# A nanobody against a putative Se/S carrier protein-like domain

The target is a putative Se/S carrier protein-like domain-containing protein from Eubacteriales, possibly just one domain of it. The site combines a strand, a short helix and their adjoining loops.

Target sequence: MEYYYAGVEIRSHAFILERRLKDEGIKCEITYMPRELMTDLCNLGVRFQHENLRKAIDIIRHLGLPGCKLYKEVVTPDRLYYYDIHV

Starting nanobody: QVQLVESGGGLVQAGGSLRLSCAASGRTSSLKHMGWFRQAPGKEREFVAAINLIGGRTYYADSVKGRFTISRDNAKNTVYLQMNSLKPEDTAVYYCAASNPIIVGATRPEDYDYWGQGTQVTVSS

In silico complex, binder last:
Amino acid sequence: MEYYYAGVEIRSHAFILERRLKDEGIKCEITYMPRELMTDLCNLGVRFQHENLRKAIDIIRHLGLPGCKLYKEVVTPDRLYYYDIHV
Amino acid sequence: QVQLVESGGGLVQAGGSLRLSCAASGRTSSLKHMGWFRQAPGKEREFVAAINLIGGRTYYADSVKGRFTISRDNAKNTVYLQMNSLKPEDTAVYYCAASNPIIVGATRPEDYDYWGQGTQVTVSS
């Protein structure tokens, strides 16, 4: 199961993004960002699954939330990786 | 596709300081994790320090905590290793390493995709 995290700089933007994704039928949840992805400005985001990736990218680009960053979580037997996804 | 070039190595007295630099070139915008390893003659390459380029979180081997500081200059695509209170046992070739993804717990050489050619640090007693 592949998960994606969209981090935001302003906490209220996480709720805006979650609502918009859910309005478009995308399963997602508000969550604290993984510790390795946190910055001084961002510790909250939205988590969703791969099956909705293209649609979610389109929504994120349309909203234009400042500083929004998208990451792919990859889990292997012995390591956890996060890859930057361009939006 | 990424090249890493270390500099700043040399000979220094025990108790002294030295600053290593690692300049990245090529497709550097995708790099998210950079670190330093070292290898003394007859020993395996060992982890020294690493930095997460997203949030700036740093990691250190126990043997260097409190003495070494890793930092970055994103504008120059450069990572630094400030080495203070140097000891003869810090003598080694120091290698810069980098990876595209953020790697949780990235203390193993196999966690890194790109490597520099190394710079010699020699600490005299």
């Amino acid at each position: 199961m592949e998960y994606y995290y969209a981090g935001v700089e302003i906490r209220s933007h996480a709720f805006i993004l979650e609502r918009r994704l859910k309005d478009e039928g995308i399963k997602c949840e508000i969550t604290y960002m993984p510790r390795e992805l946190m910055t001084d400005l961002c510790n909250l985001g939205v988590r969703f699954q791969h099956e909705n990736l293209r649609k979610a990218i389109d929504i994120i680009r349309h909203l234009g939330l400042p500083g929004c960053k998208l990451y792919k979580e990859v889990v292997t037997p012995d390591r956890l990786y996060y890859y930057d996804i361009h939006v | 596709q990424v090249q890493l070039v270390e500099s700043g190595g040399g000979l220094v007295q025990a108790g002294g300081s030295l600053r290593l630099s690692c300049a990245a070139s090529g497709r550097t915008s995708s790099l998210k994790h950079m670190g330093w390893f070292r290898q003394a003659p007859g020993k395996e390459r060992e982890f020294v320090a690493a930095i997460n380029l997203i949030g700036g979180r740093t990691y250190y081997a126990d043997s260097v905590k409190g003495r070494f500081t890793i930092s970055r200059d994103n504008a120059k695509n450069t990572v630094y290793l400030q080495m203070n209170s140097l000891k003869p046992e810090d003598t080694a070739v120091y290698y810069c390493a980098a990876s595209n993804p953020i790697i949780v717990g990235a203390t193993r050489p196999e966690d890194y995709d790109y490597w520099g050619q190394g710079t010699q640090v020699t600490v005299s007693s």

Numbering is sequential along each chain, not by an antibody scheme. All structures and binding effects here are computed predictions; none is a laboratory measurement.

The nanobody's CDR3 runs along the target strand, making backbone hydrogen bonds to Leu80 and Tyr82 and salt bridges to Asp78 and Arg79. CDR2 meets the target helix at Arg35, Glu36 and Leu37, along with nearby Tyr71, while CDR1 reaches target Asp84. Each round mutates the best design so far and is compared with it.

## CDR3 and CDR1 along the target strand

Round 1 is I102P+D111S. In CDR3, Ile102 lies against target Glu36 and Tyr82 and pairs with the Tyr82 backbone, while Asp111 forms a salt bridge with target Arg79. The variant ranks far lower and is dropped. It has no reliable pose. Proline lacks an amide hydrogen and could disrupt the strand pairing, though losing the salt bridge may also matter.

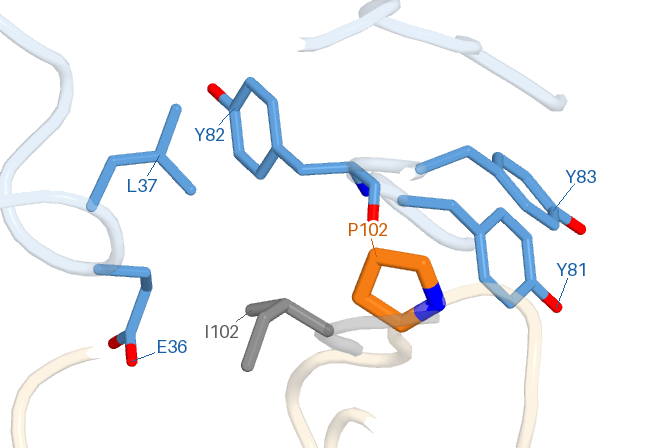
I102P laid onto the earlier pose near target Glu36 and Tyr82, with the old side chain gray, the new one orange and target residues blue. Only one of the repeated predictions is pictured each time, with dashes for its possible hydrogen bonds; the text goes by what most predictions agree on, which may be fewer bonds.

Round 2, K32Y+R108N, replaces the lysine bridging to target Asp84 and the arginine bridging to target Asp78. Predicted affinity decreases, so neither mutation stays. The model cannot place this nanobody with confidence, perhaps because neutral side chains give up both ion pairs.

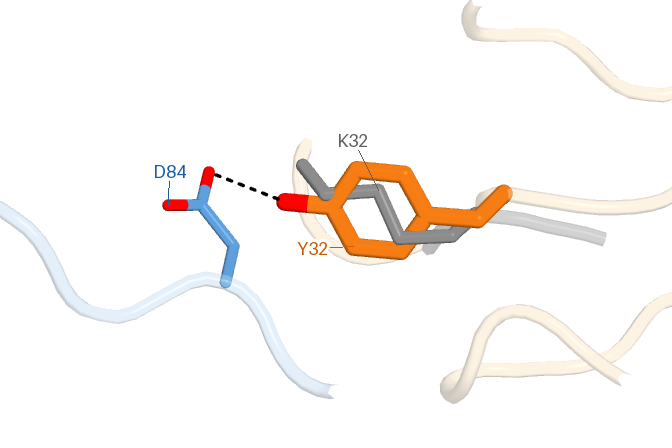
K32Y beside target Asp84.

In round 3, G55S+I102L changes a CDR2 glycine that grazes target Met38 and Thr39, plus the isoleucine on target Glu36 and Tyr82. This pair ranks higher and is carried forward. Leu102 preserves the packing and backbone pairing, Ser55 brushes target Arg35, Glu36 and Met38, and the nanobody's Asp111 loses its packing against Arg79. These small shifts do not explain the gain.

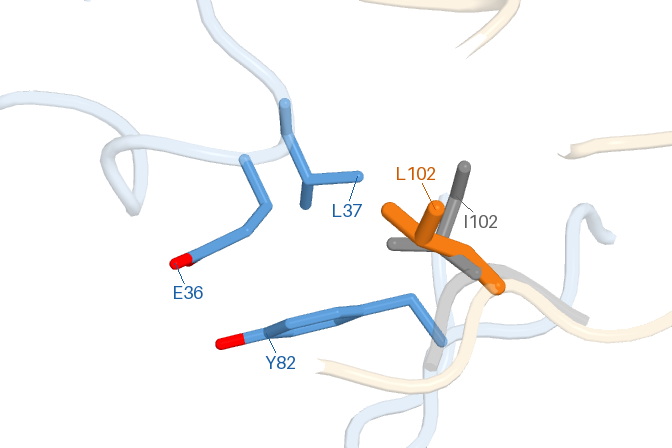
I102L with target Glu36, Leu37 and Tyr82.

Round 4 brings K32R+T107D. Lys32 pairs with target Asp84, whereas Thr107 has no steady partner. The mutations are expected to enhance affinity, and both are kept. Arg32 maintains the salt bridge, and Asp107 adds one to target Arg79. Charge complementarity is a plausible reason, though either mutation could be responsible.

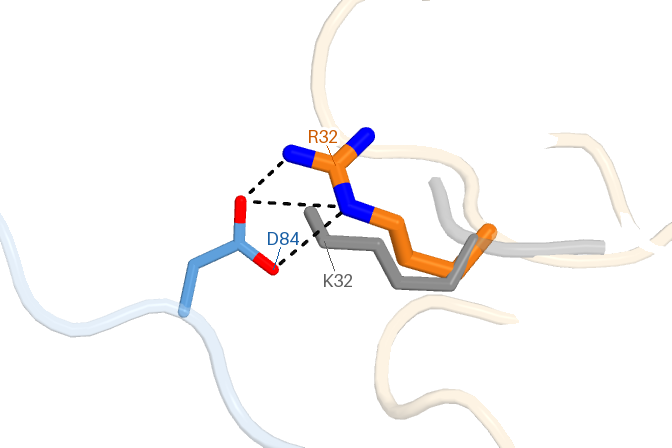
K32R beside target Asp84.

## CDR2 at the helix, and the neighbouring loops

Round 5 tests I54A+S55R in CDR2, where Ile54 covers target Leu37 and Tyr71 and Ser55 now rests on target Glu36. By the model, the variant is much less likely to bind, and it is discarded. No dependable pose emerges. Alanine probably leaves the hydrophobic patch uncovered, and arginine may be crowded or repelled by target Arg35.

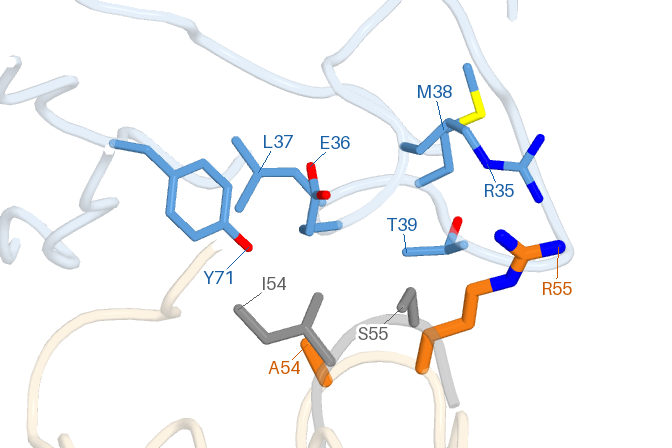
I54A+S55R near target Arg35, Glu36, Leu37 and Tyr71.

Round 6, I54V+L102R, shortens that same isoleucine and replaces the leucine lying on target Glu36 and Tyr82. Predicted affinity decreases sharply, and both are set aside. The binding mode becomes uncertain. Even with a glutamate nearby, position 102 may need hydrophobic packing more than charge, and valine may reach its patch less well.

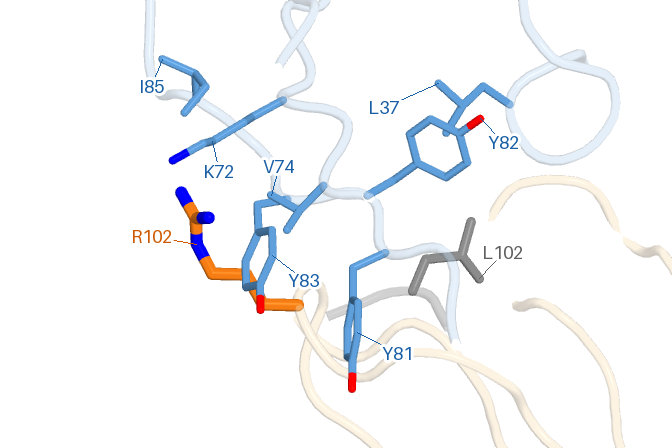
L102R laid onto the earlier pose near target Leu37, Tyr82 and Tyr83.

Round 7 makes R32N+I103W. Arg32 bridges to target Asp84, and Ile103 sits against target Arg79 and Tyr81. The result ranks far lower and goes no further. The nanobody adopts a different pose, with Asn32 hydrogen-bonding to target Ile30 and Thr31, and Trp103 contacting target Glu29 and Arg47. Losing the ion pair while adding a bulky ring probably disfavors the original arrangement.

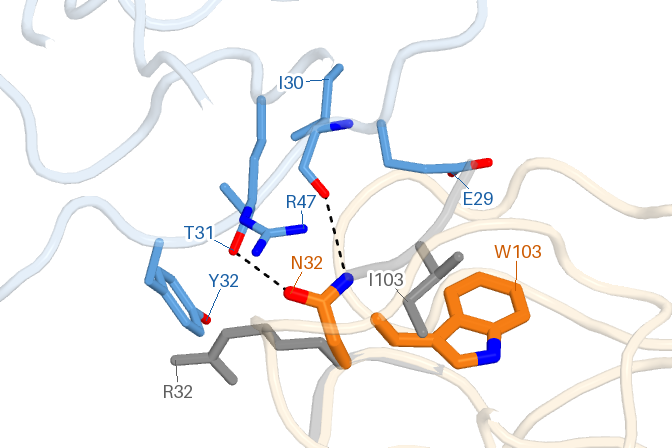
R32N+I103W, with the old binder laid onto the new pose near target Glu29, Ile30, Thr31 and Arg47.

Round 8 combines S55T+D111F, altering the serine on target Glu36 and the aspartate paired with target Arg79. Together they are expected to reduce affinity greatly, and neither is retained. The model settles on no clear complex. Threonine's extra methyl group could crowd the helix, or phenylalanine could fit poorly beside Arg79.

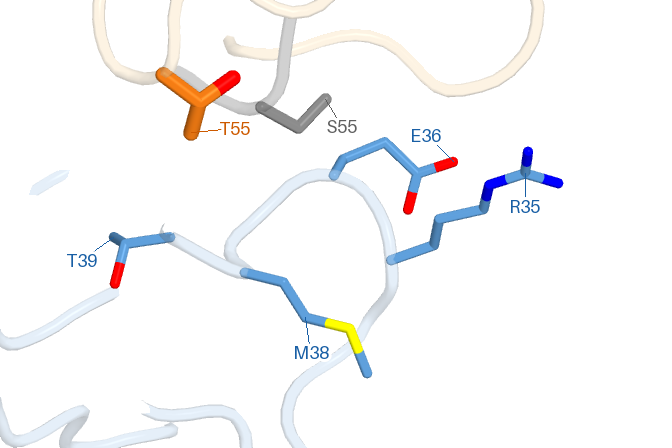
S55T near target Arg35, Glu36, Met38 and Thr39.

Round 9 is I54L+N100K+L102I. Ile54 contacts target Leu37 and Tyr71, Asn100 makes no lasting contact, and Leu102 lies on target Glu36 and Tyr82. Predicted affinity increases, making this the best design so far. Leu54 now also reaches target Thr39, the restored Ile102 keeps the same partners, and Lys100 still has none. CDR3 gains hydrogen bonds from Ala106 to target Arg79 and from Arg108 to target Tyr81, while the nanobody's Asn52 and Tyr59 lose theirs to Glu36. Leucine's broader coverage may help, but its effect is not isolated.

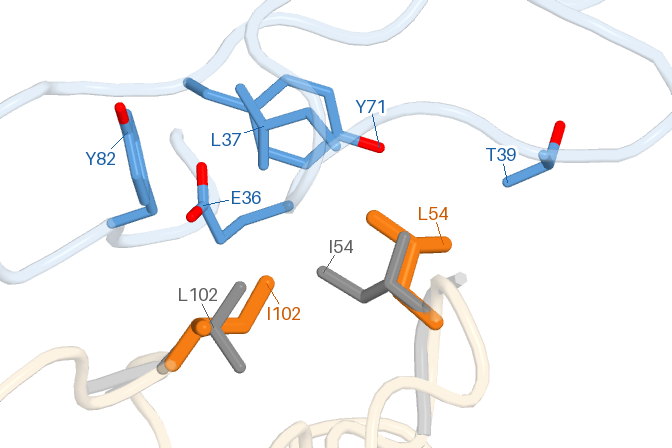
I54L+L102I with target Glu36, Leu37, Thr39, Tyr71 and Tyr82.

## The contacts around the target's tyrosines

Round 10 introduces P101L+R108D. Pro101 rests on target Tyr81 and Tyr83; Arg108 hydrogen-bonds to Tyr81 and lies against the like-charged target Arg79. The model makes this variant far less likely to bind, so it is dropped. Asp108 does form a salt bridge with Arg79, but Leu101 loses Tyr83, and the nanobody's Ile103 and Asp111 lose contacts with Tyr81. A new ion pair apparently cannot make up for poorer seating on the aromatic rings.

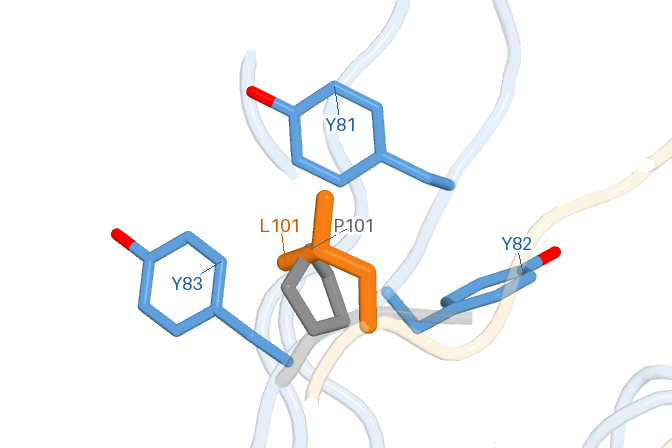
P101L against target Tyr81, Tyr82 and Tyr83.

In round 11, I102N+G105M changes the isoleucine on target Glu36 and Tyr82 and a glycine that skims target Asp78 and Arg79. It ranks much lower and is not pursued. The predicted placement is unreliable. Asparagine would put a polar group into a packing position, and methionine could hinder a turn that glycine allows.

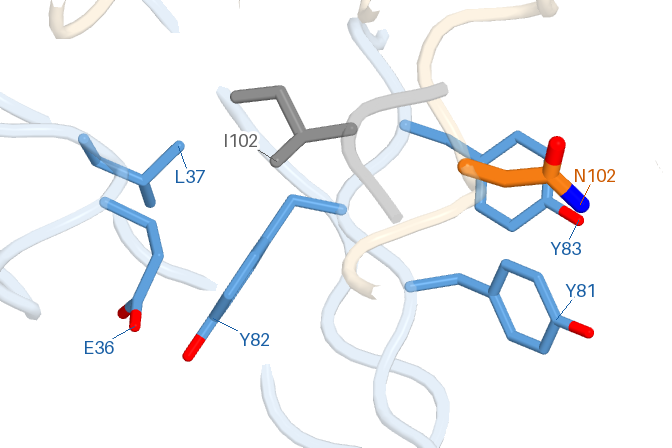
I102N laid onto the earlier pose near target Glu36, Leu37 and Tyr82.

Round 12, L54R+R108T, removes the leucine spanning target Leu37, Thr39 and Tyr71 and the arginine touching target Arg79 and Tyr81. A large decrease in predicted affinity follows, and both are rejected. Arg54 hydrogen-bonds to Tyr71 and bridges to target Asp84, while Thr108 hardly reaches Arg79. The nanobody's Ser55 and Arg57 also come off target Glu36, suggesting that the polar contacts cost CDR2 its fit on the helix.

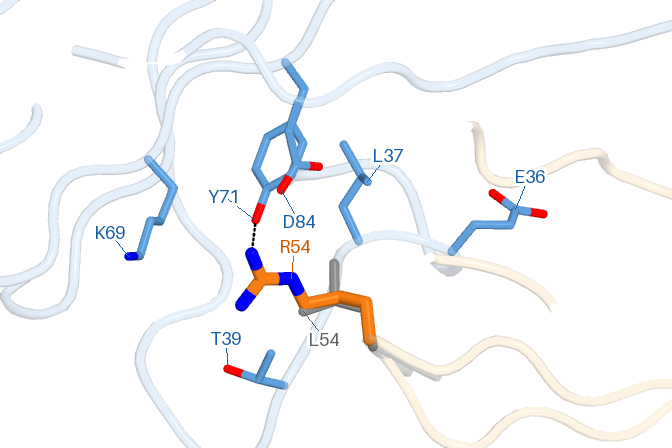
L54R near target Leu37, Thr39, Tyr71 and Asp84.

Round 13 tries L54I+R57Q, changing the same leucine and an arginine that lies against target Arg35 and Glu36. The pair is expected to reduce affinity substantially and is left behind. Ile54 holds only Leu37, and Gln57 merely grazes the helix. Since isoleucine served in earlier designs, I suspect that Arg57's contacts matter despite the like charge of Arg35, although the two mutations cannot be separated here.

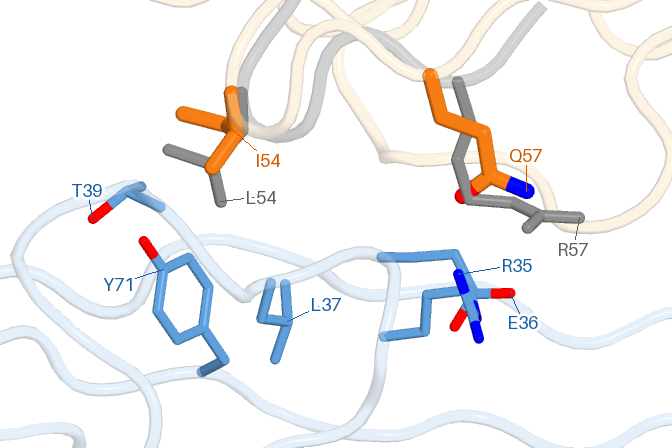
L54I+R57Q with target Arg35, Glu36, Leu37, Thr39 and Tyr71.

## CDR3 around target Asp78 and Arg79

Round 14 is A106T+R108K. Ala106 hydrogen-bonds through its backbone to target Arg79, and Arg108 contacts both Arg79 and target Tyr81. Predicted affinity is essentially unchanged, so the best design so far stands. Thr106 keeps the backbone bond, which need not depend on the side chain. Lys108 trades the Tyr81 hydrogen bond for a salt bridge with target Asp78, perhaps an even exchange.

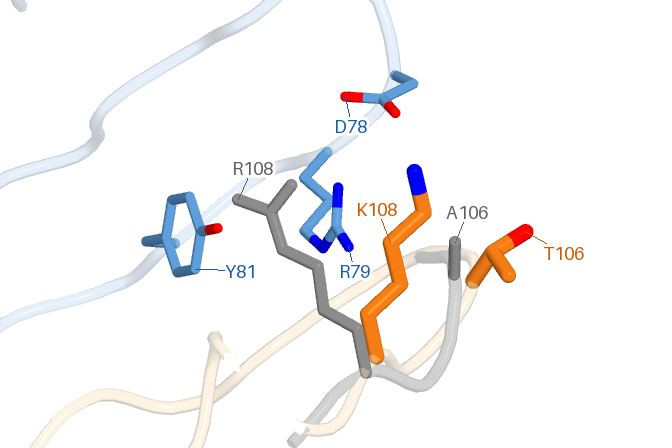
A106T+R108K beside target Asp78, Arg79 and Tyr81.

Round 15, R108G+D111G, removes that arginine's side chain along with the aspartate that bridges to target Arg79 and hydrogen-bonds to target Tyr81. The variant ranks higher, and both glycines are adopted. Gly108 makes a backbone hydrogen bond to Arg79, which Gly111 only brushes. The nanobody's Ala106 now nestles against target Asp78 and pairs with its backbone, and Ile103 regains its packing against Arg79, though Val104 loses its packing against target Leu80. Added flexibility and the removal of a like charge may let the loop settle closer, outweighing the lost salt bridge.

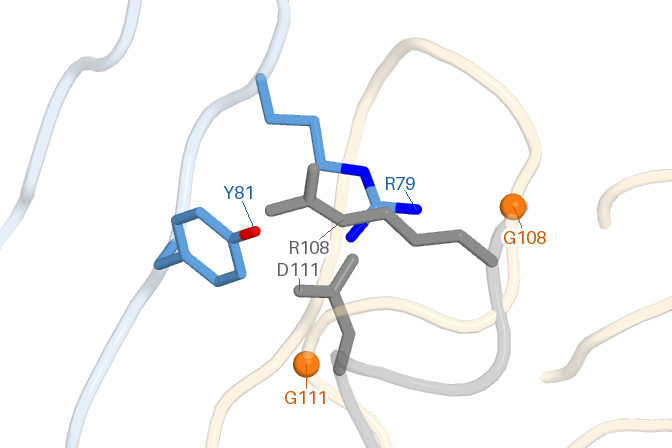
R108G+D111G near target Arg79 and Tyr81.

Round 16 pairs Y59H+G111R, at residues that only lightly touch target Glu36 and Arg79, respectively. By the model, binding becomes much less likely, and neither is kept. His59 has no stable contact, while Arg111 hydrogen-bonds to the target Asp78 backbone and presses against Arg79. The nanobody's Ile103 comes off Arg79, and Ser55 and Arg57 come off Glu36. The bulky cation may displace the loop, though losing the tyrosine could contribute.

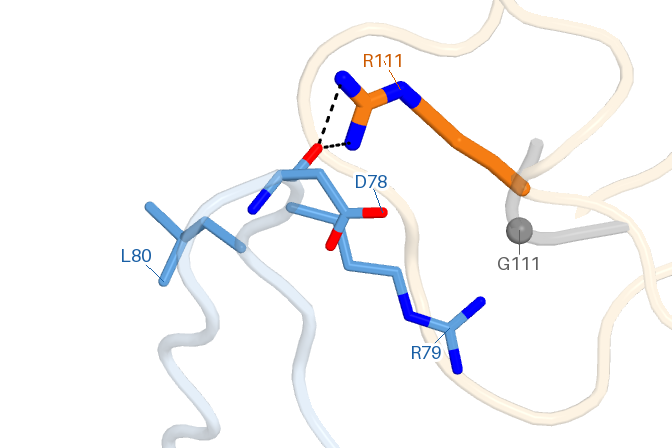
G111R, with the old binder laid onto the new pose near target Asp78, Arg79 and Leu80.

Round 17 makes P101T+G108Y+E110I. Pro101 lies on target Tyr81 and Tyr83, while Gly108 and Glu110 make backbone hydrogen bonds to target Arg79. Predicted affinity decreases steeply, and the mutations are discarded. No trustworthy pose is found. Threonine gives up proline's rigid ring, and tyrosine or isoleucine could disturb the backbone's approach to Arg79.

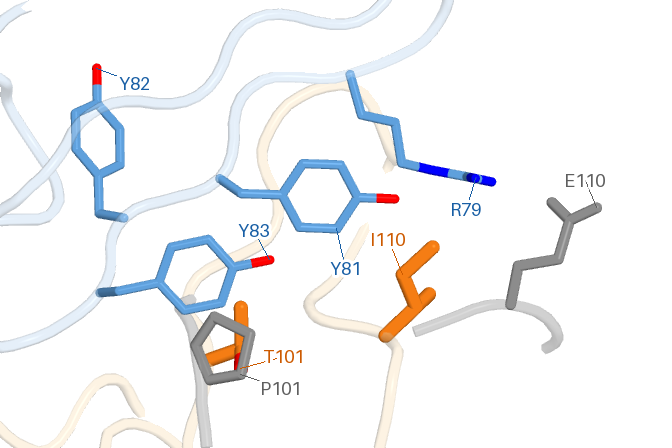
P101T+E110I near target Arg79, Tyr81, Tyr82 and Tyr83.

## What this target wants

The best design overall comes from round 15 and carries K32R+I54L+G55S+N100K+T107D+R108G+D111G. It ranks far higher than the starting nanobody, and its interface is predicted with confidence.

Final nanobody: QVQLVESGGGLVQAGGSLRLSCAASGRTSSLRHMGWFRQAPGKEREFVAAINLLSGRTYYADSVKGRFTISRDNAKNTVYLQMNSLKPEDTAVYYCAASKPIIVGADGPEGYDYWGQGTQVTVSS

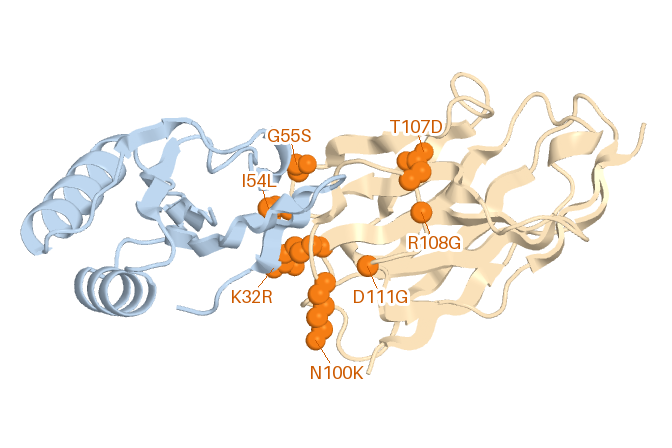
The final complex, with the target pale blue, the nanobody pale orange and side chains that differ from the start as orange spheres.

The predictions favor a hydrophobic CDR3 segment paired with the target strand. Nanobody Pro101 rests on target Tyr81 and Tyr83, isoleucine or leucine at 102 on Glu36 and Tyr82, and Ile103 on Arg79 and Tyr81. Backbone bonds from nanobody positions 102 and 104 to target Tyr82 and Leu80 hold the register. Further along, the model prefers glycines at 108 and 111 together, with the loop's backbone engaging target Asp78 and Arg79.

In CDR2, the predictions favor leucine at 54 over target Leu37, Thr39 and Tyr71, with isoleucine also workable, and Ser55 and Arg57 against the helix. CDR1 does best with a positive residue at 32 facing target Asp84.

Because mutations always came in combination, the cautions are inferences. The predictions argue against proline or polar residues at 102, small or charged residues at 54, replacing Pro101, and bulky side chains at 55, 103 or 111. They also argue against buying a salt bridge at the expense of hydrophobic packing on this target.